# Mutating a nanobody against a DUF2835 protein

The target is a DUF2835 domain-containing protein from Gammaproteobacteria.

Target sequence: MQHIIVDISITPEEWVKLYQGVARDVHARARDGRSVRFPARILSPFFLRDGIHGAFRISFDANGKFQTVDRL

Starting nanobody: EVQLVESGGGLVQPGGSLRLSCTASGMIPDLNLMGWYRQAPGNQRELAATIFSYGSPVYADSVKGRFTISRDKNTVYLQMNSLKPEDTAVYYCHLLLFRRGGPADEYWGQGTQVTVSS

This is the structural model for those sequences.
Amino acid sequence: MQHIIVDISITPEEWVKLYQGVARDVHARARDGRSVRFPARILSPFFLRDGIHGAFRISFDANGKFQTVDRL
Amino acid sequence: EVQLVESGGGLVQPGGSLRLSCTASGMIPDLNLMGWYRQAPGNQRELAATIFSYGSPVYADSVKGRFTISRDKNTVYLQMNSLKPEDTAVYYCHLLLFRRGGPADEYWGQGTQVTVSS
Repeated sequence: MQHIIVDISITPEEWVKLYQGVARDVHARARDGRSVRFPARILSPFFLRDGIHGAFRISFDANGKFQTVDRL
Repeated sequence: EVQLVESGGGLVQPGGSLRLSCTASGMIPDLNLMGWYRQAPGNQRELAATIFSYGSPVYADSVKGRFTISRDKNTVYLQMNSLKPEDTAVYYCHLLLFRRGGPADEYWGQGTQVTVSS
């Protein structure tokens, strides 16, 4: 299991567009430069009136598949 | 228990209008989205329009300018004007509830058939 840190800043309207999208994924660039993709639904616990903002730890397996997201 | 009650579908000719309504009952947190998704035969369910509890609407490009979503507390309305055959679908009321510290809850209505045909 590997971890990366991403800074997320998604407005409410941007989140709705991701939520309705075909893949329904957030694409993010980690602080170490790696790209990561994970389901938008995973971020719903962090959704507030101003959207989703903060630093998050993304966990993924050896094949690069998403496992979990935790707020730091 | 959260429940959704939908109404307003039917058969109309091209260029016609329909108005859908949906009321959510139960314990509804202040931060939520209510709106309409639609599903035509052979297609995936797609957003038509949704509106935040604080009144900010979001529309699919395919309906922008023809559909208007509005909201009075826990009742949402979809005014559908200039209807086209491609708007034919089952329209599902959708409620998304954001909960502190947990995953969002989704609720779906039973669906209302809208048919646009000569």

Every structure and binding outcome here comes from computation, not experiment.

## A104L

The first mutant replaces Ala104 in the binder's CDR3 loop with leucine (numbering is sequential along each chain). The starting design has no reliable pose, so alanine's contacts are unknown. The complex bearing A104L is predicted to be about as tight as before. Its pose is also uncertain, and the starting sequence remains the working design.

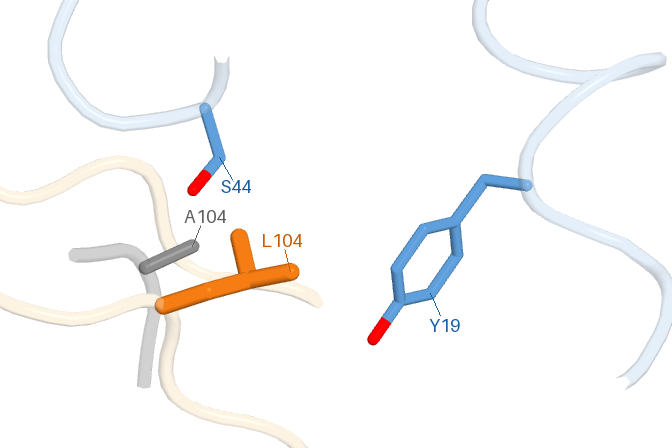
A104L with target Tyr19 and Ser44, showing the old side chain in gray, the new one in orange and target residues in blue. Dashes in these pictures mark polar contacts in a single prediction; the text counts only contacts that most of the models share.

## L31V

Leu31 in CDR1, whose partners are unknown, becomes the shorter valine. The predicted effect of L31V is to weaken binding. No dependable structure explains why, and leucine stays.

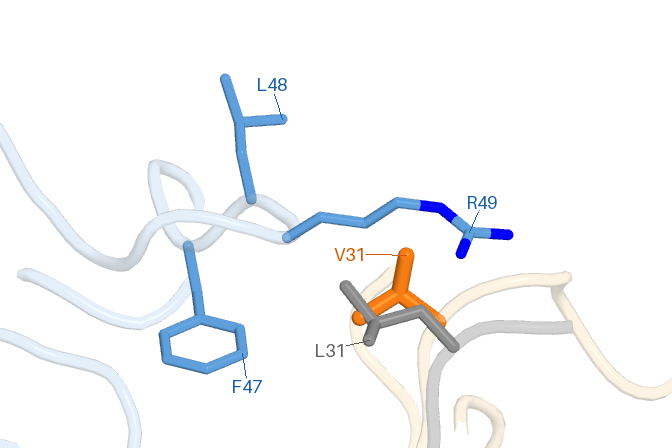
L31V with target Phe47, Leu48 and Arg49.

## F52I and E106F

This mutant removes a ring at Phe52 in CDR2 and swaps a charge for a ring at Glu106 in CDR3. Neither has assignable contacts. If the pair goes ahead, the working design is expected to be the better binder. Either mutation could be responsible, and both are dropped.

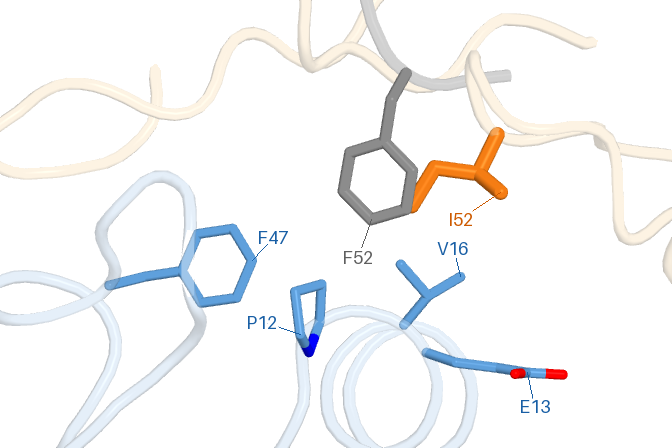
F52I with target Pro12, Glu13, Val16 and Phe47.

## L31S and F98K

Two hydrophobic residues with unknown partners, Leu31 in CDR1 and Phe98 in CDR3, become serine and lysine. The pair is predicted to be detrimental to binding. Losing nonpolar surface may be the cost, but there is no trustworthy pose to check. Neither is kept.

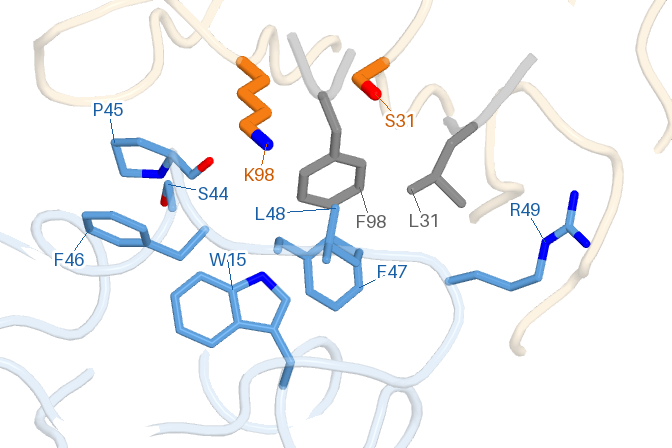
L31S and F98K with target Trp15 and Ser44 through Arg49.

## L96R

Leu96 in CDR3, also without defined contacts, becomes a long, positively charged arginine. As long as L96R is included, the binder is expected to underperform the working design. The unsettled pose offers no explanation, and the mutation is discarded.

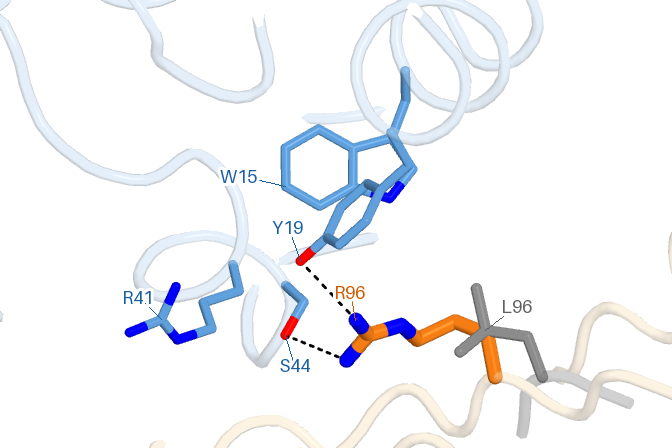
L96R with target Trp15, Tyr19, Arg41 and Ser44.

## F52M

Flexible methionine replaces CDR2's Phe52, whose place on the target is unresolved. As modeled, F52M appears to impair binding. The pose stays uncertain, though both mutants lacking this ring fare worse, suggesting that its flat shape may matter. Phenylalanine stays.

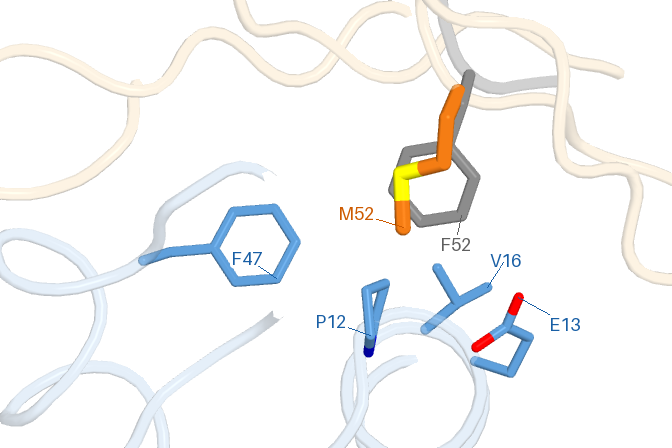
F52M with target Pro12, Glu13, Val16 and Phe47.

## Y54I

Tyr54 in CDR2, with no established partners, becomes isoleucine. The complex bearing Y54I is predicted to be looser than with the working design. Both a ring and a hydroxyl disappear, and without a firm pose their roles cannot be separated. Tyrosine is retained.

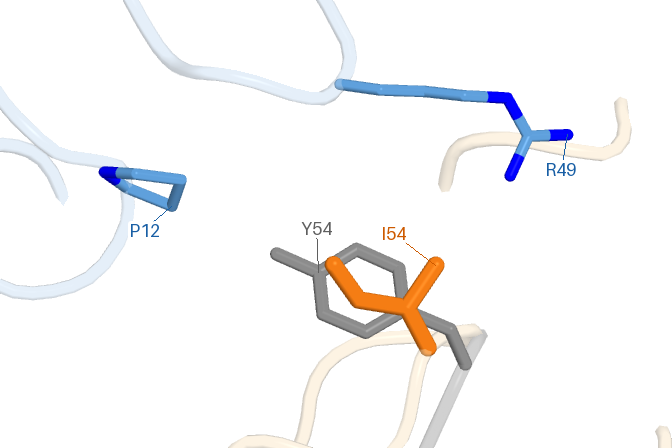
Y54I with target Pro12 and Arg49.

## S56F

Small, polar Ser56 in CDR2, its contacts unknown, becomes phenylalanine. What S56F does to predicted binding is strengthen it.

The nanobody now has a credible pose, with its Phe56 resting against target Glu13. Glutamate has nonpolar carbons behind its charged tip, and a ring may cover surface there that serine cannot reach. S56F joins the working design.

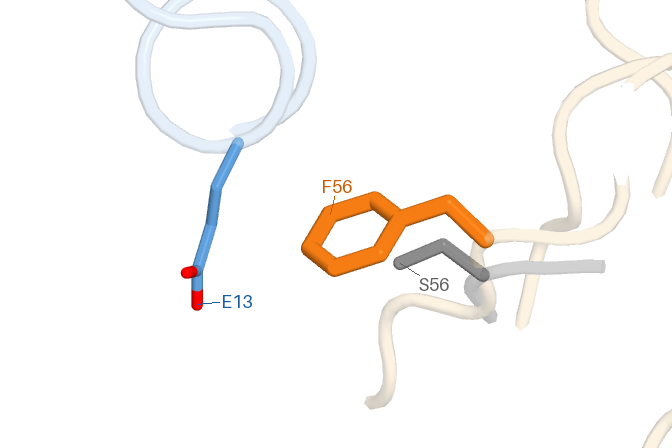
S56F with target Glu13.

## P103A

Pro103 in CDR3, which only grazes target Ser44 and Pro45, becomes alanine. If P103A goes ahead, the working design is expected to remain the stronger binder. The pose becomes uncertain again. Proline restricts the backbone, so alanine may loosen the loop while offering little packing in return. It is not adopted.

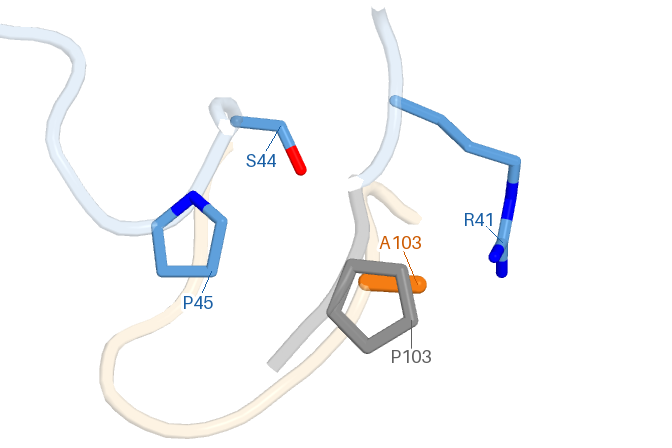
P103A with target Arg41, Ser44 and Pro45.

## L31W and P103S

Binder Leu31, which lies against target Phe47 and Leu48, becomes tryptophan, while Pro103, skimming target Ser44 and Pro45, becomes serine. Together they are predicted to harm binding, and no reliable pose emerges. Tryptophan might crowd its site, or serine might relax CDR3. Both are set aside.

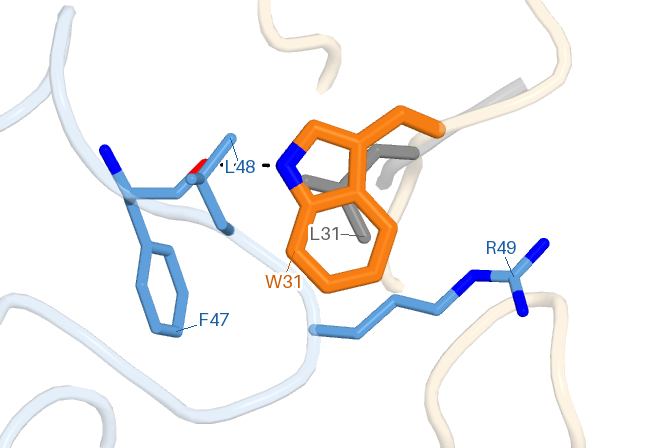
L31W with target Phe47, Leu48 and Arg49.

## L31W and F98Y

The same CDR1 tryptophan now comes with tyrosine at binder Phe98, whose ring meets target Trp15 and Phe47. With both included, the binder is expected to fall short of the working design. It cannot be placed with confidence. Both mutations enlarge residues touching target Phe47, so crowding is plausible, but neither can be singled out. Neither is kept.

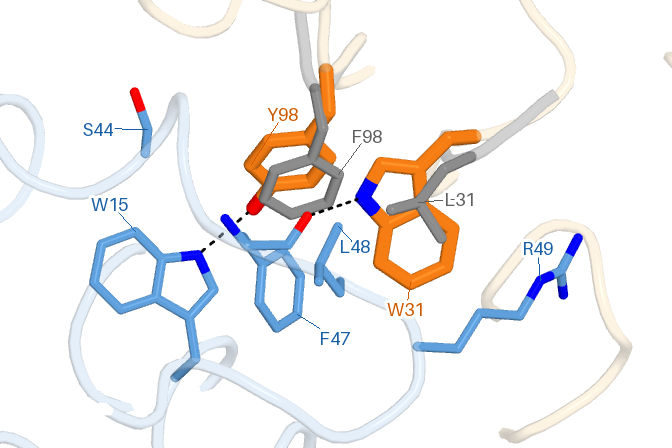
L31W and F98Y with target Trp15, Ser44, Phe47, Leu48 and Arg49.

## G102Q

Gly102 in CDR3, in faint contact with target Ser44 and Pro45, becomes glutamine. As modeled, G102Q appears to enhance binding greatly.

Gln102 still only brushes those residues, so its own contacts do not explain the gain. Elsewhere, binder Gly101 forms a backbone-to-backbone hydrogen bond with target Pro45, binder Leu31 reaches target Arg49, and framework Tyr37 meets target Gln20. Replacing a flexible glycine may settle the loop into a better-fitting shape. G102Q is carried forward alongside S56F.

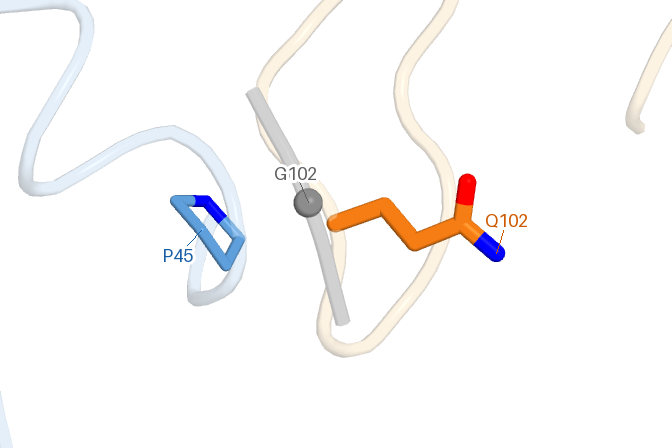
G102Q with target Pro45.

## Y54D and Q102W

Binder Tyr54, which leans on target Arg49 and hydrogen-bonds to its backbone, becomes aspartate. The lightly engaged Gln102 in CDR3 becomes tryptophan. The resulting complex is predicted to be far looser than the working design's, and it has no dependable pose.

Aspartate near arginine sounds attractive, but it probably lacks the reach to replace tyrosine's contacts. Bulky tryptophan could also disturb CDR3. Both are rejected.

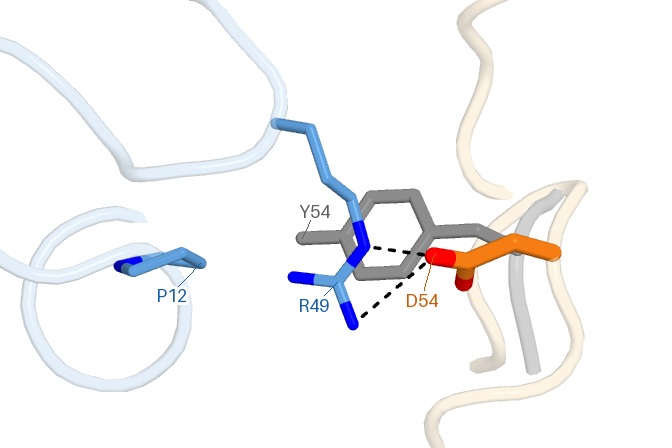
Y54D with target Pro12 and Arg49.

## F98Y

This time alone, F98Y adds a hydroxyl to the CDR3 ring that sits against target Trp15 and Phe47. Its predicted effect is to weaken binding sharply.

Tyr98 keeps both partners, hydrogen-bonds to target Trp15 and touches target Ser44, while binder Tyr37 gains a hydrogen bond to the backbone of target Tyr19. However, binder Leu31, Tyr37 and Pro103 lose their packing with target Arg49, Gln20 and Arg41, respectively. Accommodating the hydroxyl seems to shift the interface at a cost the new bonds cannot repay. Phe98 stays.

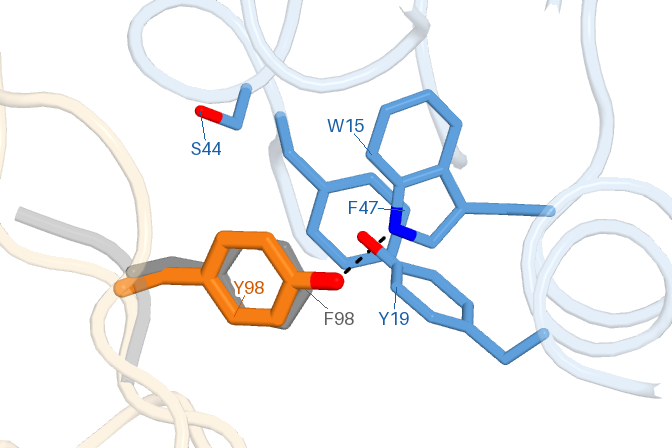
F98Y with target Trp15, Tyr19, Ser44 and Phe47.

## V58L

Val58 in CDR2, which contacts target Val16, grows into leucine. If V58L goes ahead, the working design is expected to bind better than the mutant. Leu58 keeps target Val16 and adds Glu13, but binder Tyr37 loses target Gln20. The longer side chain may nudge the nanobody out of position, and valine is retained.

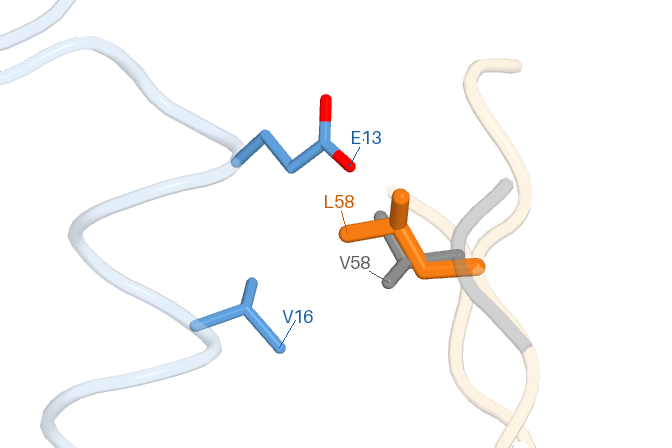
V58L with target Glu13 and Val16.

## L96T

Leu96 in CDR3, resting on target Tyr19, becomes the smaller, more polar threonine. L96T is predicted to be roughly neutral for binding. Thr96 makes no consistent target contact, which suggests that leucine's contribution is modest. Arginine's earlier penalty here may therefore reflect bulk or charge. The working design is unchanged.

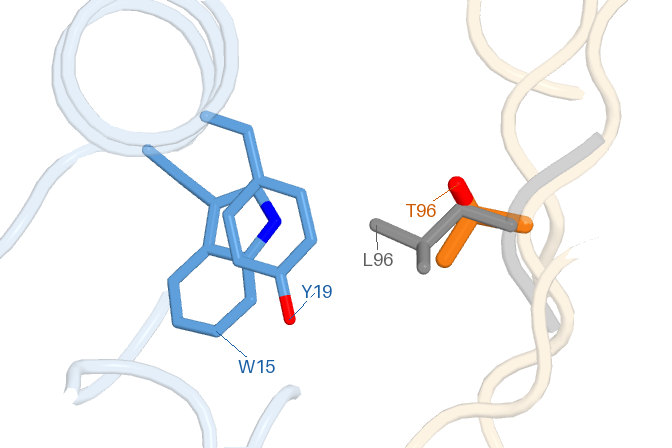
L96T with target Trp15 and Tyr19.

## A104Y

Ala104 in CDR3, which makes backbone hydrogen bonds to target Arg41 and Ser44, becomes tyrosine. As long as A104Y is present, the binder is expected to underperform the working design.

Tyr104 preserves those bonds and presses against target Trp15, Tyr19, Arg41 and Ser44. Binder Tyr37 and His94 also engage target Tyr19, the histidine with a hydrogen bond. Yet Tyr37 loses target Gln20, and binder Phe56 loses target Pro12. The large ring may improve local packing at the expense of the overall fit. It is dropped.

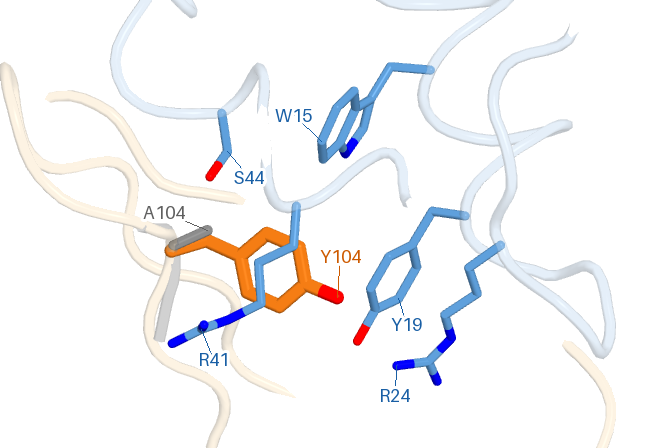
A104Y with target Trp15, Tyr19, Arg24, Arg41 and Ser44.

## P103F and A104L

In CDR3, Pro103, now against target Arg41, becomes phenylalanine, and Ala104, with its backbone bonds to target Arg41 and Ser44, becomes leucine. Modeled together, they appear to enhance binding.

Phe103 spreads across target Arg41, Ile42, Pro45 and Phe66. Leu104 keeps the backbone bonds and nestles against target Trp15, Tyr19 and Ser44. Burying this largely nonpolar surface plausibly outweighs losing proline's rigidity. A104L alone was about neutral, but in the starting design, so the credit here cannot be divided. Both enter the working design.

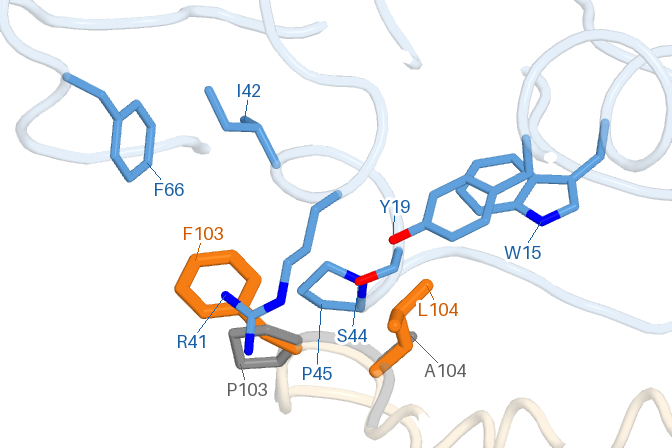
P103F and A104L with target Trp15, Tyr19, Arg41, Ile42, Ser44, Pro45 and Phe66.

## G101N

Gly101 in CDR3, whose backbone hydrogen-bonds to that of target Pro45, becomes asparagine. The complex bearing G101N is predicted to be much looser than the working design's. Asn101 has no lasting target contact, and binder Leu104 loses its backbone bond to target Arg41. The loop probably relies on a bend that glycine adopts most easily, and Gly101 stays.

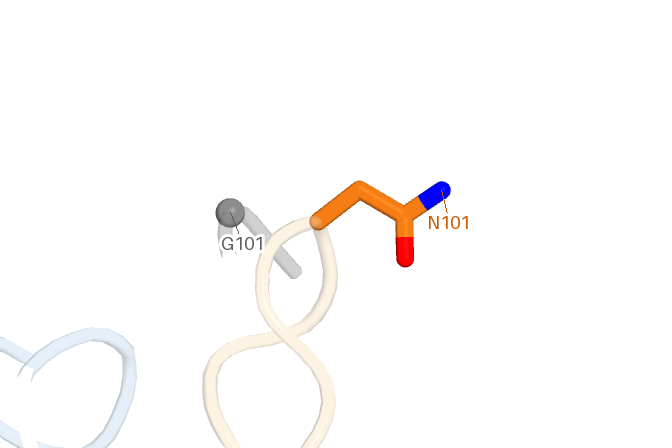
G101N, with the old binder laid onto the new pose and no target residue close enough to draw.

## The final design

The best design carries S56F, G102Q, P103F and A104L. It has a confidently modeled interface and is predicted to bind far better than the starting nanobody.

Final sequence: EVQLVESGGGLVQPGGSLRLSCTASGMIPDLNLMGWYRQAPGNQRELAATIFSYGFPVYADSVKGRFTISRDKNTVYLQMNSLKPEDTAVYYCHLLLFRRGQFLDEYWGQGTQVTVSS

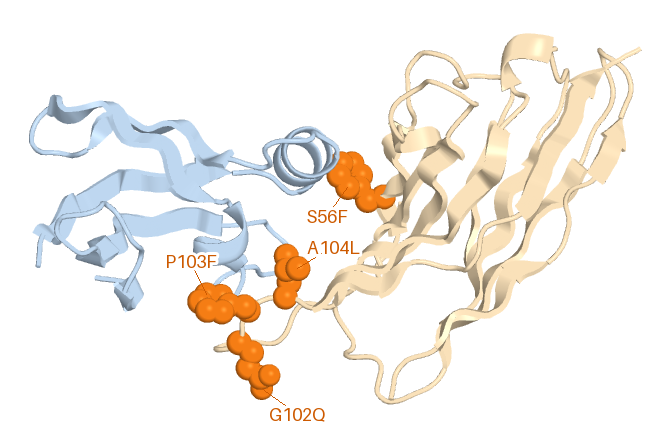
The whole final complex, with the target pale blue, the binder pale orange and side chains that differ from the start as orange spheres.

## What this target wants from a binder

The predictions favor hydrophobic side chains of well-matched size. In CDR2, Phe52, Phe56 and compact Val58 together cover the target helix at Pro12, Glu13 and Val16, while Tyr54 supplies a ring and a hydrogen bond at target Arg49. Binder Leu31 and Phe98 share target Phe47, extending to its Leu48 and Trp15, respectively.

In CDR3, the favored arrangement is glycine at 101 for the backbone bond, glutamine at 102, perhaps for loop shape, and phenylalanine at 103 paired with leucine at 104 for nonpolar packing. Binder Glu106 adds a salt bridge to target Arg24, although its value is never tested alone.

The predictions argue against asparagine at binder position 101, tyrosine at 98 or 104, arginine at 96, leucine at 58, shrinking Leu31, and removing the rings at 52 and 54. Extra contacts are no guarantee of progress: several mutants gain them locally, lose packing elsewhere and are predicted to bind less well.